Minibinder designs against Tubby C 2

The binder covered a patch of Tubby C 2 from Corynebacterium where a loop bearing an exposed leucine lies near an arginine-rich stretch of strand and loop. It faced this surface with two helices and the loop connecting them.

Target sequence: MTTVWWRGAALEGTDAAVATVEGATITADGHRITMVSTSPASLRGVDERGQRYLLRKTSLTVARYAAECGGRPYTVRRTRGRCRDIIDARGITVATTNGHLNGELEVTVQGDCASEALVGDLLFITWALTYVDTPTRRLRY

Starting binder, 81 residues: QIFENLYGLSKKQKEFLLKAFEVWQEMEEMISYESYDDRWQIFEDFLDEFYEKVEKGEKPSEEFIKEFEKEMPEFIRKYLQ

Backbone model:
């Protein structure tokens, strides 16, 4: 179980940033995903291979989202406050998030990130959630 | 807008839903970040259920609306008056 933090435009681990965002592009080792929409109703990205990433609101309020990342579906639902579970197609919680008043997003990765695909999916989903669960990037309805 | 699909609701139902959503929008930042309250989540669950019924083509009953008003937290009830 590993906790990392979106602080400003950097996803920070214990010793160093593990991802950064410049302009609209999320960059990490082996990953490059460009945001093409940051509307809180539908946040979308595209990676360097043309793979599409989507985080879409599925409730009237911000309580429930669904993600689809390169054909891999996720449920992204609020549990309490600005906390969320990110649940994969198997029904396994792969990460949790907690949005903070200071604009940071806490990300707790559950177990091992077994694949590079999951790493990219979580980079997109958690960065997109900074537009929903933090006051710094929240967009109005 | 989210409420563009409100056809089929009575005038009272439309007014209540729109007002409840406006209250939700105005209070979201204060409640969600400064003090977590299970009653806020109850309000959101009712609001989401209301909208979900409308999206399915179901008309919420007057009993559902009265129950929504009854169960909503006291701090929200003031704003819906």
């Amino acid at each position: 179980m590993t906790t990392v933090w979106w602080r400003g435009a950097a996803l920070e681990g214990t010793d160093a940033a593990v991802a950064t965002v410049e302009g609209a592009t999320i960059t990490a080792d082996g990953h490059r995903i460009t945001m093409v929409s940051t509307s809180p109703a539908s946040l979308r990205g595209v990676d360097e291979r043309g793979q599409r990433y989507l985080l879409r609101k599925t409730s009237l309020t911000v309580a429930r989202y669904a993600a689809e990342c390169g054909g891999r579906p996720y449920t992204v639902r609020r549990t309490r406050g600005r906390c969320r579970d990110i649940i994969d197609a198997r029904g396994i919680t792969v990460a949790t998030t907690n949005g903070h008043l200071n604009g940071e997003l806490e990300v707790t990765v559950q177990g091992d990130c077994a694949s590079e695909a999951l790493v990219g999916d979580l980079l997109f989903i958690t960065w997109a959630l900074t537009y929903v669960d933090t006051p710094t990037r929240r967009l109005r309805y | 807008q989210i409420f563009e699909n409100l056809y089929g609701l009575s005038k009272k139902q439309k007014e209540f839903l729109l007002k409840a959503f406006e209250v939700w929008q105005e209070m979201e930042e204060m409640i969600s970040y400064e003090s977590y309250d299970d009653r806020w989540q109850i309000f959101e669950d009712f609001l989401d259920e209301f909208y979900e019924k409308v999206e399915k083509g179901e008309k919420p009953s007057e009993e559902f609306i009265k129950e929504f008003e009854k169960e909503m937290p006291e701090f929200i009830r003031k704003y819906l008056q």

All structures and changes in binding described here came from computation, not experiment. Every swap was made in the binder, and each design was built on and compared with the baseline, the best design up to that point.

1. The swaps were F to Y at position 3, E to A at 28, Y to F at 51 and E to D at 52. F3 and Y51 had rested on target L60, E28 had formed a salt bridge with target R82, and E52 had grazed target R64. The design ranked about level, and the baseline stayed. Its placement on the target was too uncertain to interpret.

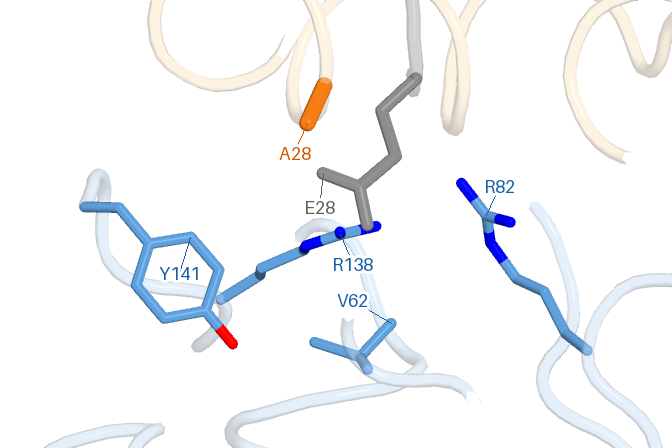
E to A at 28 near target V62, R82, R138 and Y141, with old side chains gray, new ones orange and target residues blue in all close-ups. The close-ups each come from a single predicted structure, whose polar contacts are dashed; only those that persist from model to model count as bonds in the text.

2. Y to K at position 33 replaced a connecting-loop ring that had lain against target R82, H100, L101, D133, T134 and P135. The design ranked higher and became the baseline. K33 only brushed the target, but the backbone at S32 and E34 gained hydrogen bonds to target R82, and D38 paired with target R80. Removing the ring may have let the loop settle more favorably.

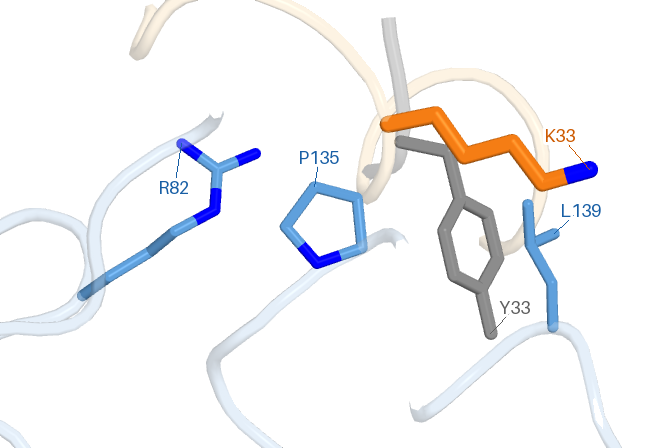
Y to K at 33 near target R82, P135 and L139, with the old binder overlaid on the new pose.

3. E to Q at position 28 removed a charge in the first helix that now paired with target R138. The swap was expected to hurt and was dropped. No reliable pose emerged, but glutamine is nearly the same size as glutamate, so the lost charge was the likely cause.

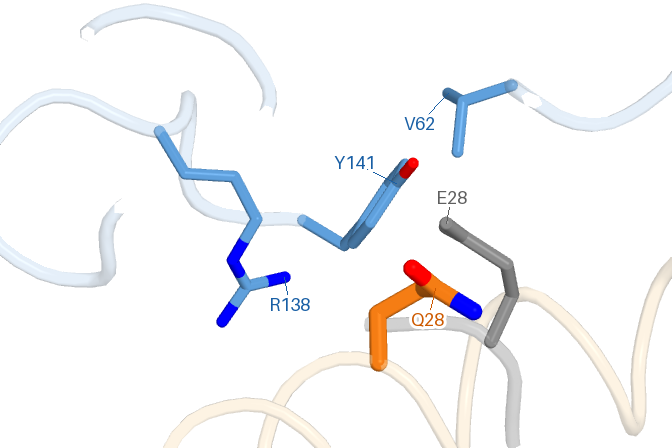
E to Q at 28 near target V62, R138 and Y141.

4. E to L at position 28 came with E to Q at 29. E28 had bridged to target R138, while E29 had no consistent partner. The design came out far behind in the prediction and could not be placed with confidence. Losing two acids beside a basic surface plausibly weakened the attraction.

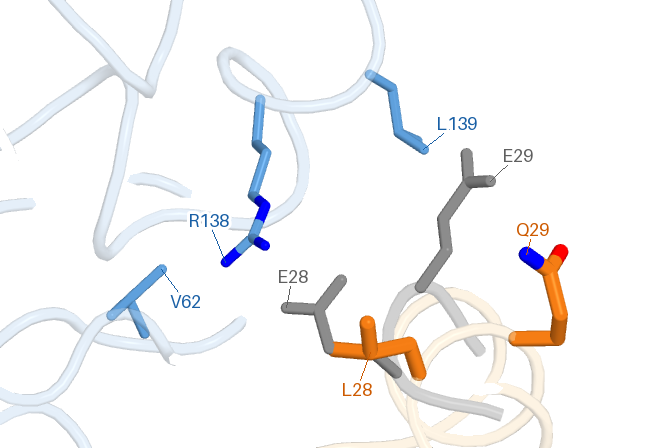
E to L at 28 and E to Q at 29 near target V62, R138 and L139, overlaid on the earlier pose.

5. Three rings changed: F to Y at position 21, W to Y at 24 and Y to H at 51. F21 and Y51 had contacted target L60, and W24 target T61. The design ranked lower, with no dependable pose. Smaller or more polar rings may have covered this loop less well, though no swap could be singled out.

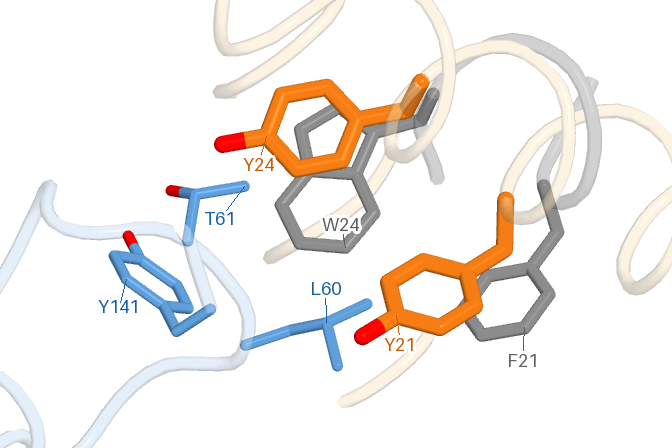
W to Y at 24 and F to Y at 21 near target L60, T61 and Y141.

6. This design combined E to L at position 34, Y to R at 36 and L to F at 47. The E34 backbone had bonded to target R82, Y36 had lain on target R80 and G81, and L47 had touched target L60. The set was expected to hurt badly, and its pose was uncertain. Repulsion between R36 and the target's arginines was one possible reason, and crowding by F47 another.

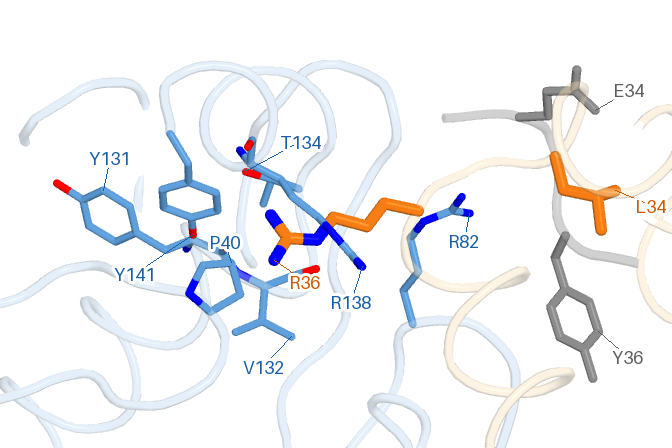
Y to R at 36 and E to L at 34, overlaid on the earlier pose, with target P40, R82, Y131, V132, T134, R138 and Y141.

7. D to S at position 48 shortened a second-helix residue that had hydrogen-bonded to the backbone of target L60 and T61 and to the T61 side chain. This swap alone ranked far lower and left no trustworthy pose. A carboxylate can accept hydrogen bonds from neighboring backbone amides, and serine probably lacked the reach and acceptors to do the same.

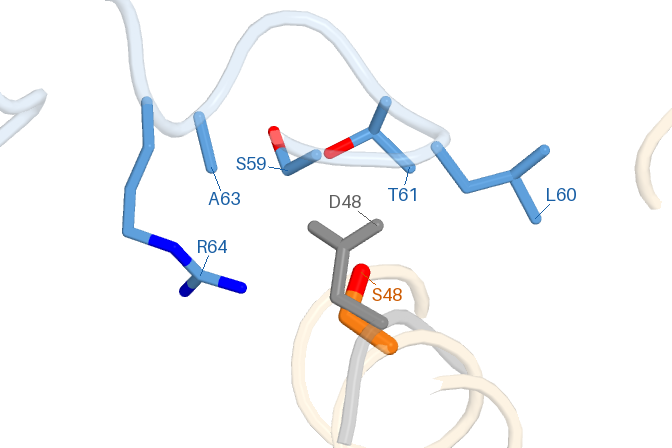
D to S at 48 near target S59, L60, T61, A63 and R64, overlaid on the earlier pose.

8. F to K at position 46 accompanied Y to H at 51, both in the second helix. F46 had no regular target contact, and Y51 had leaned on target L60. The pair came out ahead in the prediction and was carried forward. H51 still met L60, and K46 stayed off the target. Elsewhere, I2 gained contact with target L60 and E28 with target Y141, suggesting a small adjustment in fit that could not be credited to either swap.

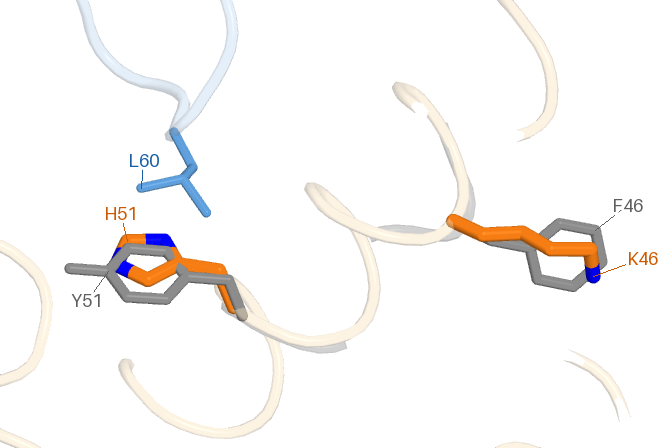
Y to H at 51 and F to K at 46, with target L60.

9. The connecting loop received S to D at position 32 and Y to D at 36. S32 had hydrogen-bonded to target R82 and R138, and Y36 had covered target R80 and G81. The design ranked much lower. D32 merely skimmed target L101, D36 found no steady partner, and E28 lost target Y141. Extra negative charge apparently could not replace specific contacts, even on this basic surface.

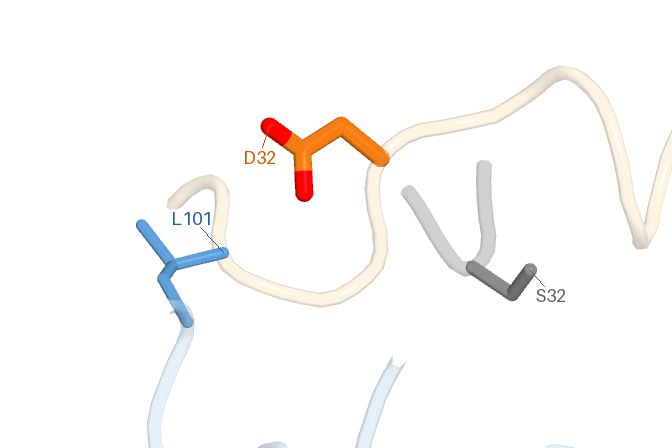
S to D at 32 near target L101, with the old binder overlaid on the new pose.

10. E to F at position 28 replaced the acid that had paired with target R138 and touched target Y141. The swap was expected to hurt. F28 lay against target V62, R138 and Y141 and made a backbone hydrogen bond with R138, and W24 reached V62. However, the salt bridge was gone and Y36 lost target R80, which the added nonpolar contact seemingly did not offset.

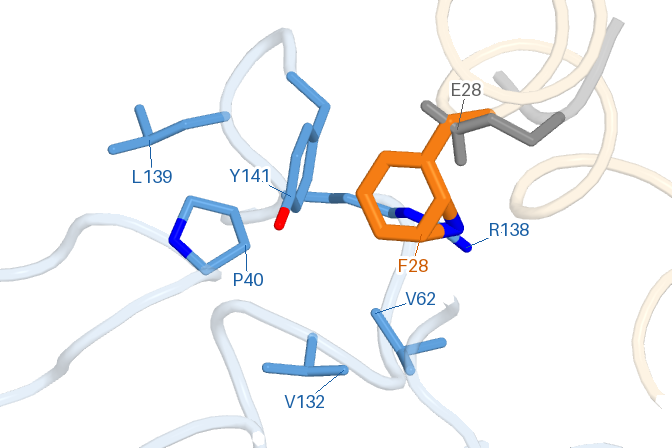
E to F at 28 with target P40, V62, V132, R138, L139 and Y141.

11. The swaps were E to L at position 29, K to R at 33, Y to F at 36 and D to L at 48. E29 had grazed target R140, K33 had touched target P135, Y36 had covered target R80 and G81, and D48 had bonded to target L60 and T61. The design fell far behind in the prediction, without a credible pose. Leucine's side chain cannot hydrogen-bond, making position 48 the leading suspect given design 7.

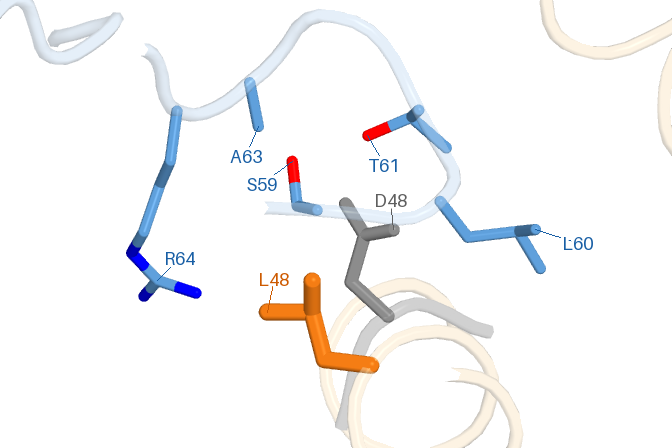
D to L at 48 near target S59, L60, T61, A63 and R64.

12. G to I at position 8 came with S to P at 32 and Q to D at 41. G8 had no stable target contact, S32 had bonded to target R82 and R138, and second-helix Q41 had touched target R78 and bonded to the G81 backbone. The design ranked higher and became the baseline. D41 kept the G81 bond, contacted target R80, and added a salt bridge and backbone hydrogen bond with R78. I8 stayed off the target, and P32 only brushed target L101. Target R82 lost its bonds to positions 32 and 34 but paired with E28, while W24 reached target V62 and Q25 bonded to target Y141. An acid among the arginines was a plausible contributor, though it was not tested alone.

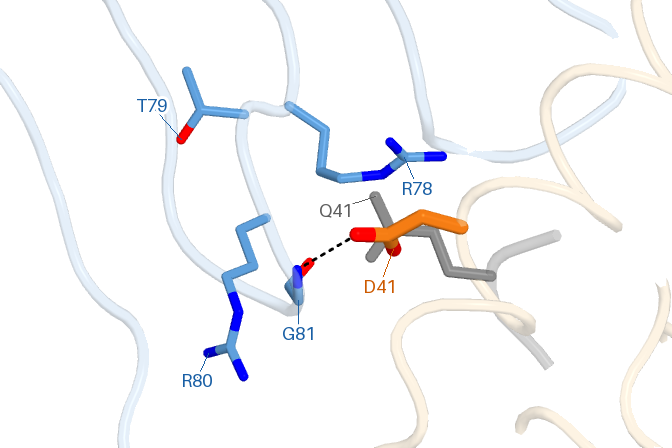
Q to D at 41 with target R78, T79, R80 and G81.

13. D to N at position 41 and D to N at 48 neutralized the acids that had engaged target R78, R80 and G81 and target S59, L60 and T61, respectively. The pair came out behind in the prediction. N48 preserved its contacts, but N41 and nearby D45 both lost R78, and E28 switched its salt bridge from target R138 to R78. The disruption pointed toward position 41, although the charge at 48 may also have mattered.

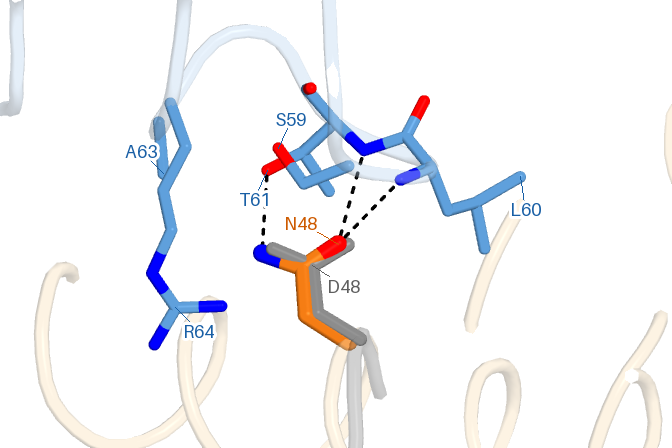
D to N at 48 with target S59, L60, T61, A63 and R64.

14. The swaps were I to M at position 2, E to V at 34 and H to Y at 51. I2 had grazed target L60, E34 had grazed target L101, and H51 had rested on L60. The prediction was essentially a tie, so the baseline stood. M2 and Y51 met L60 much as before. The V34 backbone bonded to target R82, while D41 lost its backbone bond with target R78. Either ring seemed acceptable at 51.

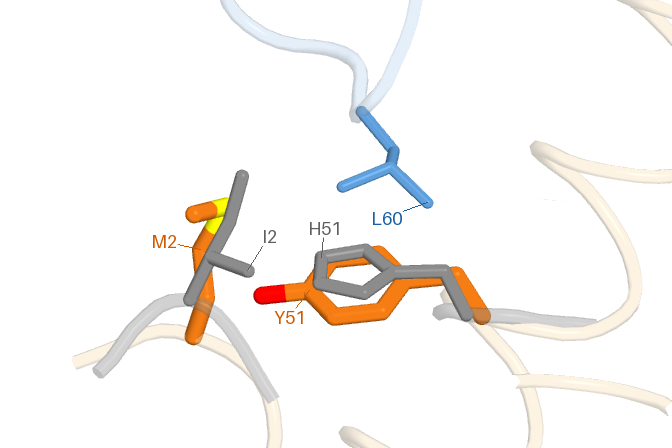
H to Y at 51 and I to M at 2, with target L60.

15. This design made Y to D at position 7, K to E at 11, L to F at 17 and E to D at 52. Only E52 had a steady target partner, through a salt bridge with R64. The set was expected to help and became the baseline. D52 kept that bridge, and F17 in the first helix now reached target L60. D7 and E11 made no lasting contact. Better burial of L60 or a more negative binder could have explained the gain.

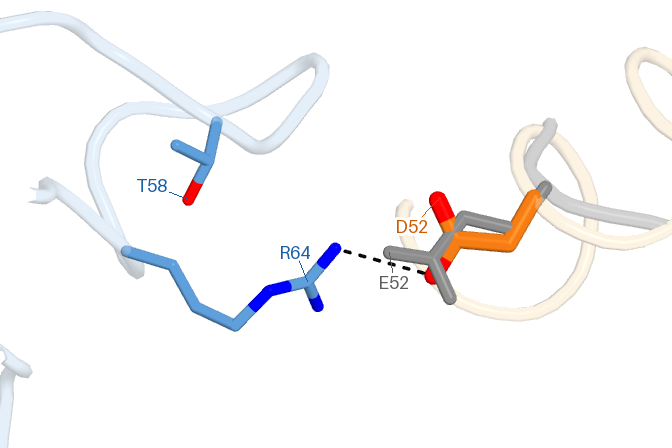
E to D at 52 with target T58 and R64.

16. E to R at position 29 was combined with E to Y at 34 and D to S at 48. E29 had skimmed target L139, E34 had touched target L101, and D48 had held target S59, L60 and T61. The design ranked far lower. S48 still bonded to T61 but lost S59 and L60. R29 and Y34 had no steady partners, and Y36 moved from target R80 and G81 to L101. The weaker hold at 48 fitted design 7, and removing three acids may have added to the cost.

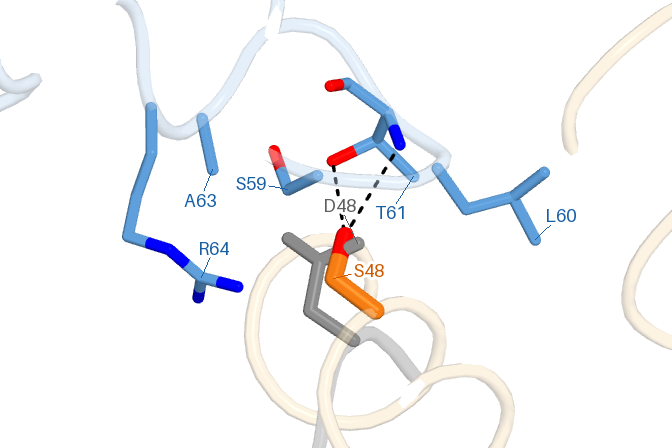
D to S at 48 with target S59, L60, T61, A63 and R64.

17. The swaps were W to Y at position 24, P to Y at 32, D to E at 41 and D to A at 48. On the target, W24 had contacted T61 and V62, P32 had touched P135, D41 had engaged R78, R80 and G81, and D48 had held S59 to T61. The design came out far behind in the prediction, with no reliable placement. Alanine's inability to replace the D48 hydrogen bonds was a likely factor, and the other swaps could not be judged separately.

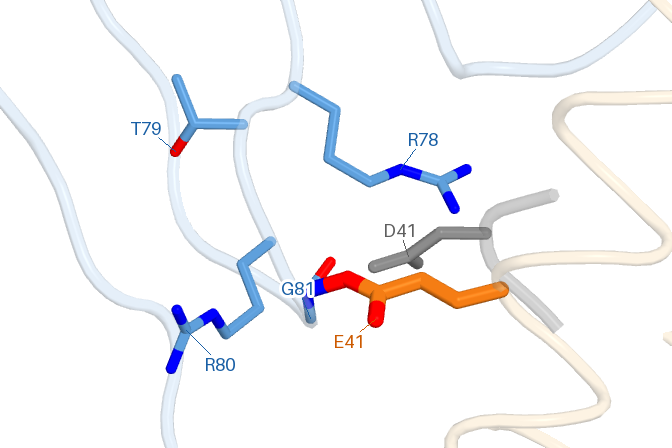
D to E at 41 near target R78, T79, R80 and G81.

The best overall was design 15, which carried the swaps from designs 2, 8 and 12 along with its own. It ranked far higher than the starting binder, and its interface was predicted with confidence.

Final binder: QIFENLDILSEKQKEFFLKAFEVWQEMEEMIPKESYDDRWDIFEDKLDEFHDKVEKGEKPSEEFIKEFEKEMPEFIRKYLQ

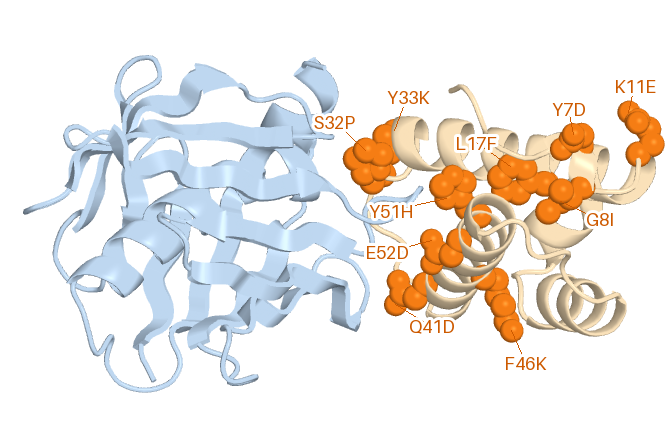
The final complex, with the target pale blue, the binder pale orange and side chains that differ from the start as orange spheres.

The predictions favored a binder that surrounded target L60 with nonpolar or aromatic side chains, here F3, F17, F21, L47 and H51, with W24 over target T61 and V62. They also favored aspartate at 48, bonded to the backbone of that loop. Every design that replaced it ranked lower, although asparagine preserved the modelled contacts.

Around that center, the predictions favored acids positioned to meet the target's arginines: binder E28 with R138, D38 with R80, D41, E44 and D45 with R78, and D52 with R64. In the connecting loop, lysine was preferred to tyrosine at 33, and every design that replaced Y36, which lay over target R80 and G81, fell far behind, always alongside other swaps. The changes to avoid on this evidence were a small or nonpolar residue at 48, an uncharged one at 28, and extra acids at the expense of existing loop contacts.